Minibinder variants against a Tsi6 domain-containing protein

The surface that the binder covers is a group of helices and neighbouring loops on a Tsi6 domain-containing protein from a Xanthomonadales bacterium, where hydrophobic side chains lie among charged ones. Every structure and binding outcome here is computed, and none comes from an experiment.

Target sequence: MCSWYIETRAEFFEVLDRAITQVQARCNAVPAQPMYRSILRQLQAMQAWTADGRTPLEAERDRIDIGLIAIREIDPQDDDDNADLHELLVQLGGYFEEWPDDETPIPEASETGSPGAD

Starting binder, 66 residues: LHNLQWYVDNFDSFPMRRKEIYDKLFEALPVEIMEHPERYSEAEIREFLRVREEFRRRLEAARRAA

Co-folded model of the target and the binder:
Amino acid sequence: MCSWYIETRAEFFEVLDRAITQVQARCNAVPAQPMYRSILRQLQAMQAWTADGRTPLEAERDRIDIGLIAIREIDPQDDDDNADLHELLVQLGGYFEEWPDDETPIPEASETGSPGAD
Amino acid sequence: LHNLQWYVDNFDSFPMRRKEIYDKLFEALPVEIMEHPERYSEAEIREFLRVREEFRRRLEAARRAA
Repeated sequence: MCSWYIETRAEFFEVLDRAITQVQARCNAVPAQPMYRSILRQLQAMQAWTADGRTPLEAERDRIDIGLIAIREIDPQDDDDNADLHELLVQLGGYFEEWPDDETPIPEASETGSPGAD
Repeated sequence: LHNLQWYVDNFDSFPMRRKEIYDKLFEALPVEIMEHPERYSEAEIREFLRVREEFRRRLEAARRAA
């Protein structure tokens, strides 16, 4: 079981990209399910509203309910994919609602040994 | 609503921040239920309330132990 949660802006954006990918795949697989389209629209709005380090407005944060949708509709006990998606949505919703100060750690130094260019 | 007992059953495996996120969602859900009661059965509401109280009780204990 994964015990992670979002602590930094970089993590938020990484998780957001993962969630968009997964929900897009569900929209493609089950196009008649409006719940997945609603989630996708909200994820894409969150991405747009936080672009370039922008702080989302309170009104924008109030429009995002993907965590509640996950609690209602995405049962983590159904399978591992649902457990992953459920947690992504809950974590994103919670972080976006609070939009806490960025706790990005001091960047780890890139490995200075030259990686192969090929 | 899916099976909410899962949050209680897996409580110990969640880090504290994750527990707090779930607690906030459980506080928001009653507002949603009041605004859209047609989406929820009485059985679902009763189970939610039971789980929320148990989850909150464990969270308070975990906060004291931290």

The starting binder lays its second helix across target L68, I71 and V90, while its first helix meets target P76, Q77 and H86. Each variant is made from the best design so far, called the parent, and compared with it. All mutations are in the binder.

Variant 1. With R17→F and Y40→E, the binder is predicted to bind the target far worse. In the parent, binder R17 in helix 2 rests against target Y5, and Y40, in the following loop, lies against target R72. The variant has no reliable placement on the target, so the loss cannot be traced to either mutation. The starting design remains the parent.

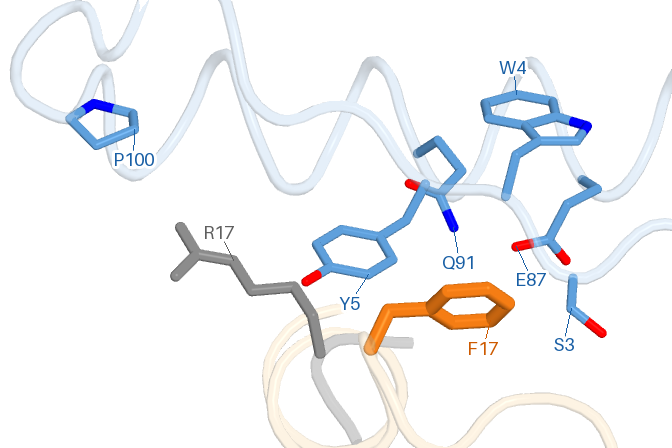
R17→F, with the variant laid onto the parent's pose, showing the old side chain in gray, the new one in orange and target residues including Y5, E87 and Q91 in blue. Dashes in these pictures mark polar contacts in a single prediction; the text goes by what most predictions agree on, which may be fewer bonds.

Variant 2. If N3→Y and L29→F are introduced, binding is expected to improve. Binder N3, in the N-terminal loop, only grazes target D75 and Q77, whereas tyrosine lies against target I71, D75 and P76 and hydrogen-bonds to the backbone of A70 and I71. In helix 2, phenylalanine keeps the leucine's contact with target L68 and also reaches I71 and R72. Either ring could help by covering more surface, and both are carried forward.

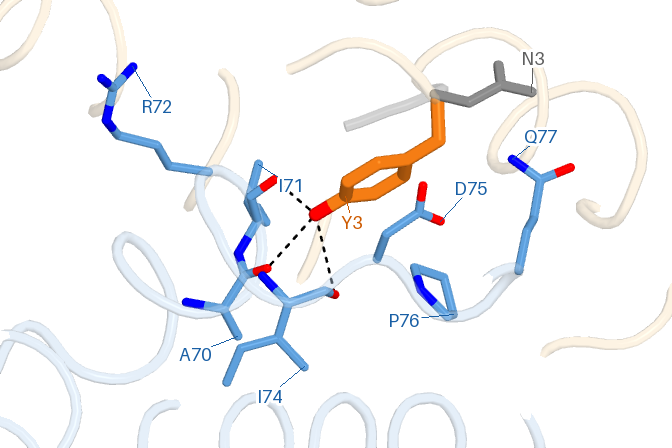
N3→Y beside target A70, I71, D75, P76 and Q77.

Variant 3. In the model, H2→R renders the binder less sticky toward the target. Binder H2 makes no lasting contact, and the arginine only brushes target D75 despite their opposite charges. Elsewhere, binder Y22 loses its hydrogen bond to target H86, while binder Y7 trades packing for a hydrogen bond there. These small rearrangements do not clearly explain the decline, and the parent stays.

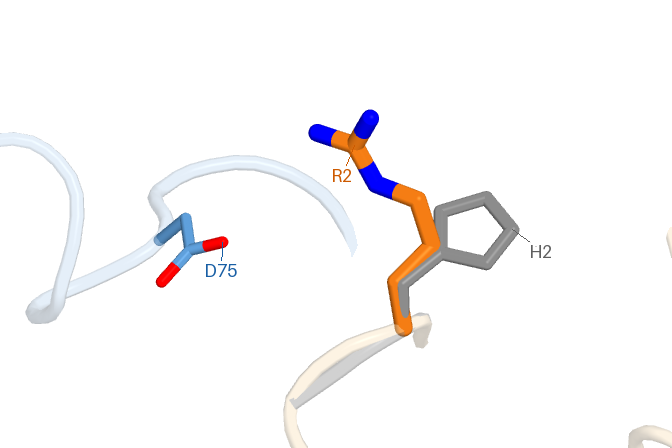
H2→R near target D75.

Variant 4. If the binder undergoes L1→D and P15→A, its complex is predicted to form far less readily. Both are loop residues with marginal contacts, L1 with target R72 and P15 with target Y5. No dependable pose emerges, and such light contacts do not account for that. The proline may help shape the turn into helix 2, but neither mutation is tested alone. Both are dropped.

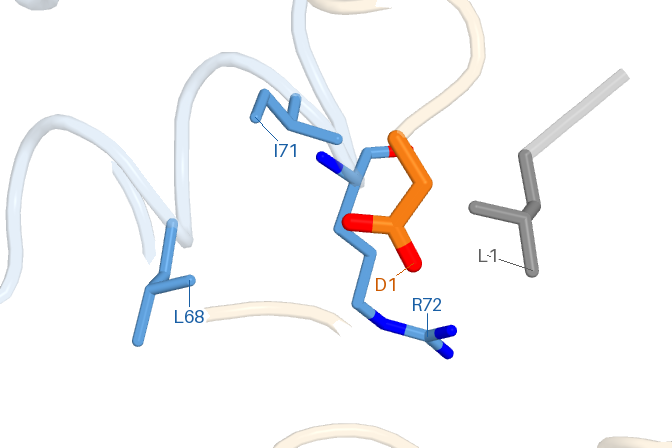
L1→D near target L68, I71 and R72, with the variant laid onto the parent's pose.

Variant 5. Of the parent and the variant with H2→R and Y3→N, the better predicted binder is the variant, by a wide margin. Binder R2 now forms salt bridges with target D75 and D78. The restored N3 gives up the tyrosine's contacts around target I71, but hydrogen-bonds to D75 and sits against Q77. Only position 3 differs from variant 3, so the smaller asparagine appears to let the arginine reach this acidic loop. The new parent carries R2, N3 and F29.

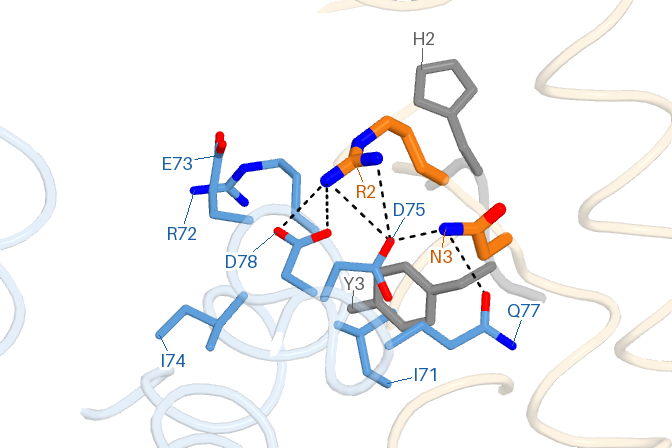
Y3→N and H2→R beside target D75, Q77 and D78.

Variant 6. The variant with N3→Y and W6→Y is computed to bind far worse. Binder Y3 again hydrogen-bonds to the target backbone, at A70, I71 and I74, in place of the asparagine's bond to D75. In helix 1, Y6 touches target P76 and Q77 just as tryptophan does. Variant 3 already shows that Y3 is unfavorable beside R2, despite its extensive contacts, so W6→Y need not be responsible. The parent is kept.

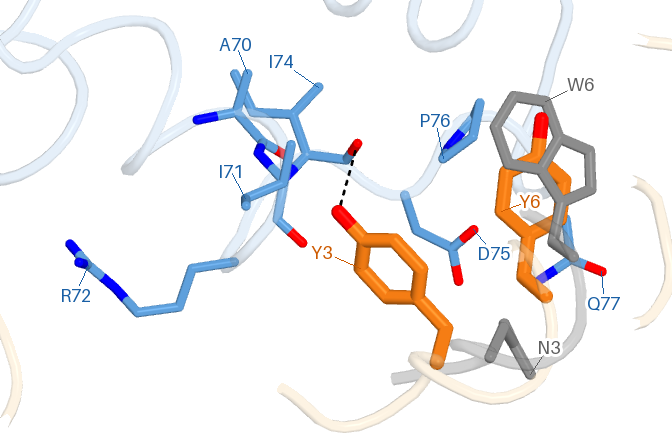
N3→Y and W6→Y beside target A70, I71, I74, D75, P76 and Q77.

Variant 7. If P15→K and K24→L are introduced, predicted binding weakens sharply. The parent's P15 leans on target Y5, and its K24, in helix 2, forms a salt bridge with target E98. Leucine cannot pair with that charge, and lysine lacks proline's rigidity. Either could matter, but the variant cannot be placed with confidence and is set aside.

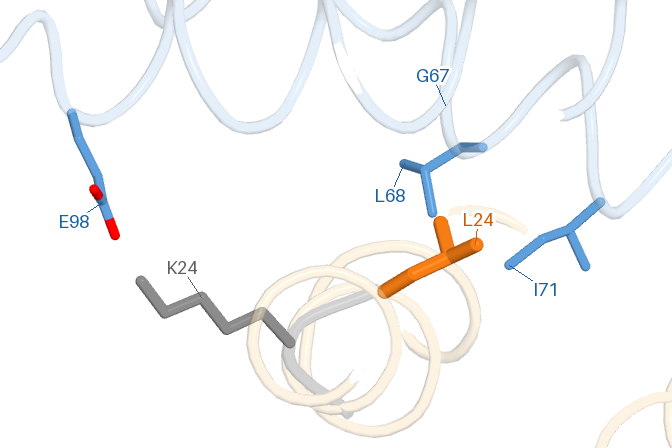
K24→L with target G67, L68, I71 and E98, the variant laid onto the parent's pose.

Variant 8. Together, E32→V and H36→R render the modelled binder stickier toward the target. Position 32 in helix 2 gives up a salt bridge with target R72, and the valine settles against target D65 and L68. In the next loop, where H36 has no steady partner, arginine forms a salt bridge with target D65 and a hydrogen bond to the backbone of R63. Removing an acid and adding a base plausibly suits the neighbourhood of D65, although the pose also shifts and the credit cannot be divided. Both mutations enter the parent.

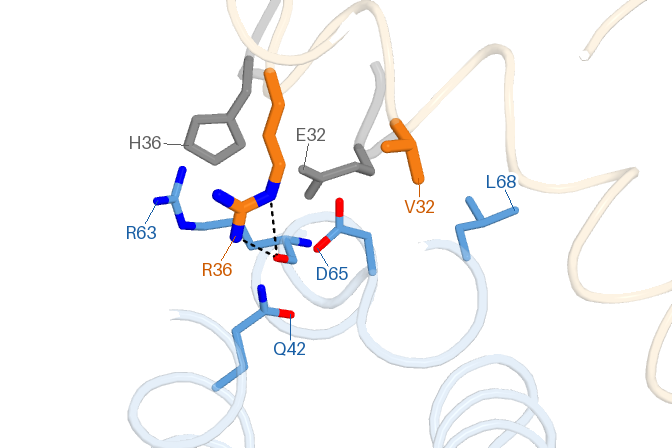
E32→V and H36→R with target Q42, R63, D65 and L68, the old binder laid onto the new pose.

Variant 9. If the binder undergoes L25→F and E44→Y, the complex is expected to form much less readily. Binder L25, midway along helix 2, nestles among target G67, I71, V90 and G93, while E44 in helix 3 forms a salt bridge with target R72. Phenylalanine may be too bulky for that hollow, and tyrosine removes the charge. With no trustworthy pose, both explanations remain conjecture, and the parent stands.

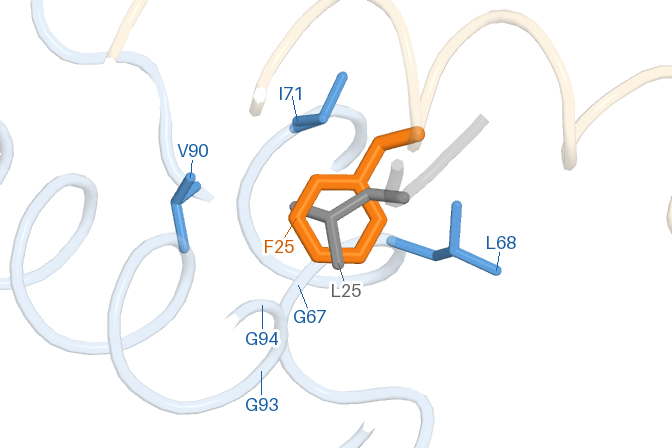
L25→F among target G67, L68, I71, V90, G93 and G94.

Variant 10. Between the parent and the variant with Y7→F and F48→S, the prediction strongly favors the parent. Binder F7 still touches target I71 and H86, but lacks the hydroxyl that bonds to the I71 backbone. In helix 3, serine hydrogen-bonds to target R72 but gives up the ring that covers L68 and R72. The lost polar anchor, the lost hydrophobic cover or both may be the cause, and neither mutation is kept.

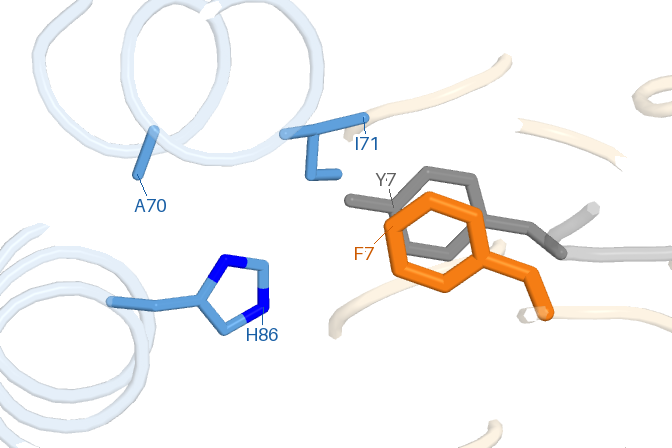
Y7→F beside target A70, I71 and H86.

Variant 11. The R18→L and L25→V variant comes out as a far worse predicted binder. In helix 2, position 18 exchanges a salt bridge with target E87 for a contact with target C2. The shorter V25 reaches only target V90, leaving G67, I71 and G93. The pose shifts, and binder I21 and Y22 lose their contacts with target V90 and H86 respectively. An underfilled hollow and a missing charge pair are both plausible causes. The parent is unchanged.

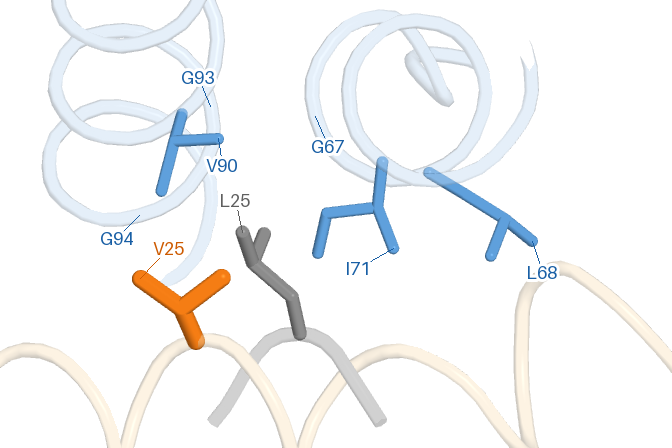
L25→V among target G67, L68, I71, V90, G93 and G94.

Variant 12. If R17→I and V31→N are introduced, binding is expected to weaken greatly. Binder R17 lies along target Y5, hydrogen-bonds to the backbone of target I6 and forms a salt bridge with target E7. Isoleucine preserves only the Y5 contact. Further along helix 2, asparagine loses the valine's contact with target D62. Both ends of the helix give something up, which probably explains the result, and the variant is discarded.

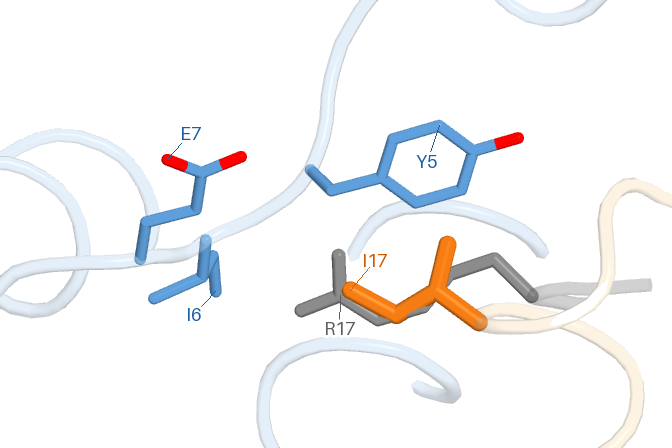
R17→I beside target Y5, I6 and E7.

Variant 13. L1→M renders the binder stickier toward the target in the prediction. The first residue moves from target R72 to E73, perhaps because the unbranched, flexible methionine fits more easily at this edge. Binder E44 also comes near the like charge of target E73, so the contacts explain the gain only partly. The mutation acts alone here, and M1 joins the parent.

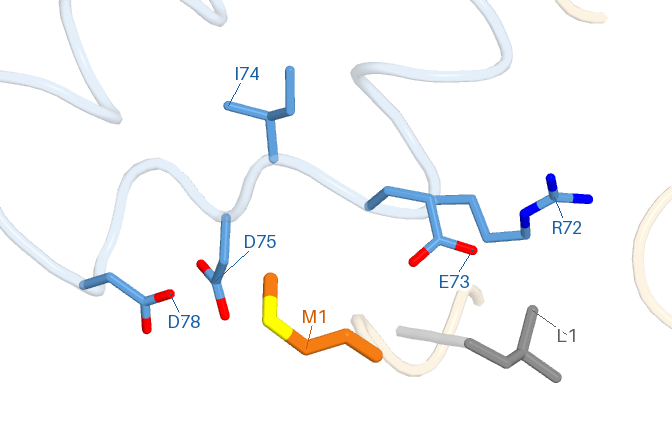
L1→M beside target R72, E73, I74, D75 and D78.

Variant 14. If the binder undergoes W6→I, the modelled complex forms far less readily. The tryptophan in helix 1 rests on target Q77, whereas isoleucine finds no stable contact. The salt bridge between binder E44 and target R72 also disappears. As the only mutation, it suggests that this position needs the reach of a large ring. The parent keeps W6.

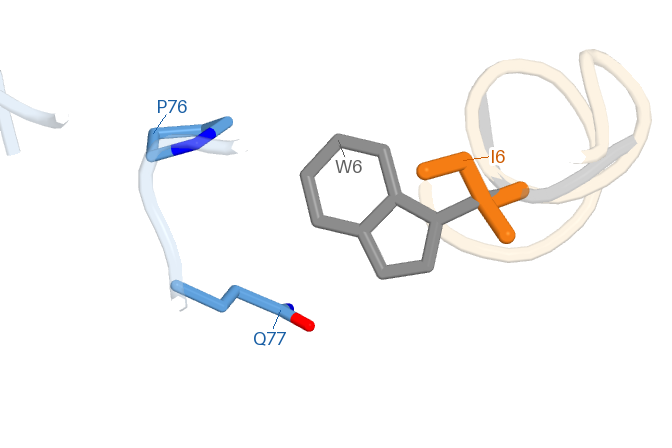
W6→I near target P76 and Q77.

Variant 15. Of the parent and the variant with A28→I and E44→I, the parent is by far the better predicted binder. Binder I28 in helix 2 presses against target E97, which alanine only skims, while binder K24 loses its contact there. I44 escapes the like charge of target E73 and still touches R72, but cannot form the salt bridge. Hydrophobic contact seems a poor substitute among these charged residues, though the two effects are not separated. Neither mutation is retained.

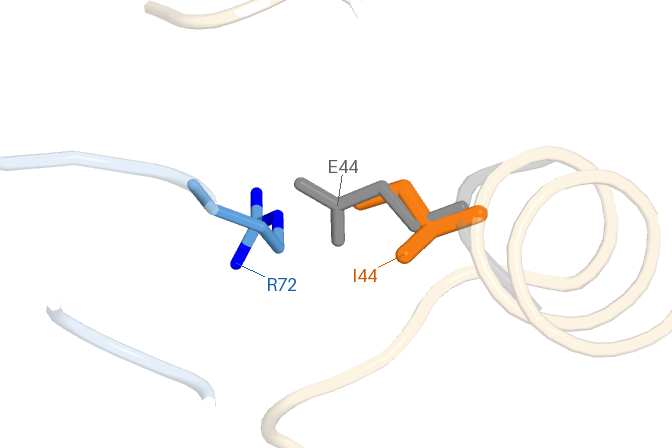
E44→I beside target R72.

Variant 16. With M1→Y and Y40→R, the binder is predicted to bind much worse. Binder Y1 makes only glancing contact with target R72 and E73, where methionine sits against E73. Binder Y40 hydrogen-bonds to target D65 and lies against R72, but arginine loses both interactions and brings a positive charge near R72. Binder V32 and E35 also lose packing against target L68 and D62 respectively. Repulsion may contribute, although the acid tried at position 40 in variant 1 does not rescue that pair either. The parent stays.

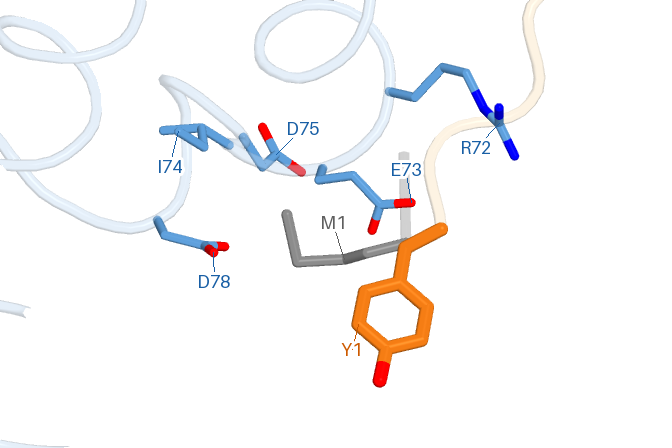
M1→Y beside target R72, E73, I74, D75 and D78.

Variant 17. If Y22→E is introduced, computed binding falls steeply. Binder Y22 in helix 2 covers target I71 and V90 with its ring and hydrogen-bonds to H86. The variant yields no credible pose, probably because glutamate removes the ring and puts a charge against a hydrophobic patch. The parent keeps Y22.

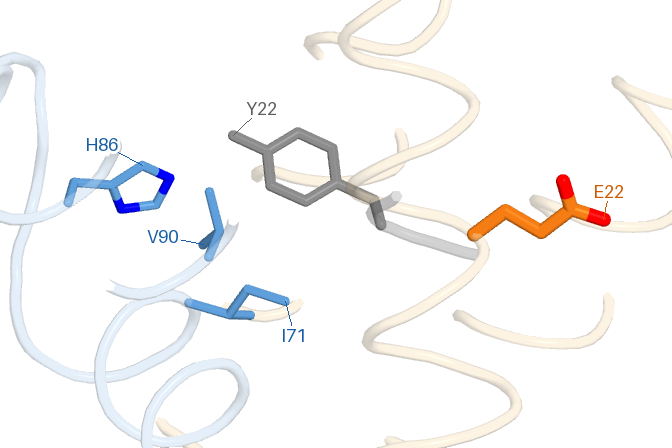
Y22→E with target I71, H86 and V90, the variant laid onto the parent's pose.

The best design overall is variant 13, which differs from the start by L1→M, H2→R, L29→F, E32→V and H36→R. It is predicted to bind far better than the starting binder, and its interface is modelled with confidence.

Final binder sequence: MRNLQWYVDNFDSFPMRRKEIYDKLFEAFPVVIMERPERYSEAEIREFLRVREEFRRRLEAARRAA

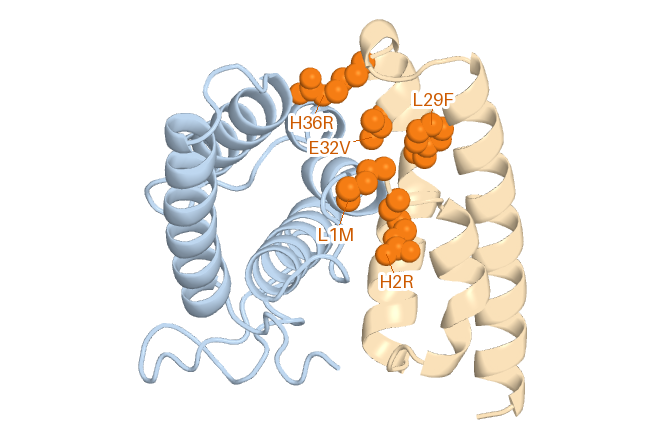
The whole final complex, with the target in pale blue, the binder in pale orange and the side chains that differ from the start as orange spheres.

The predictions favor a binder that covers target L68, I71 and V90 with well-fitted hydrophobic side chains: leucine at binder position 25, phenylalanine at 29 and 48, and valine at 32. Tyrosines at 7 and 22 add hydrogen bonds to the target's I71 backbone and H86, and tryptophan at 6 reaches target Q77.

Around that centre, they favor complementary charges. Binder R2, R17, R18, K24 and R36 pair with target D75, E7, E87, E98 and D65 respectively, while binder E44 and Y40 meet target R72. At the binder's N-terminus, methionine is preferred to leucine at position 1, and R2 helps when its neighbour is asparagine rather than tyrosine.

The clearest changes to avoid are glutamate at 22, isoleucine at 6 and tyrosine at 3 beside R2. The predictions also disfavor resizing L25, replacing P15, charging position 40 and swapping the salt-bridging residues 17, 18, 24 and 44 for hydrophobic ones, although that evidence comes only from paired mutations.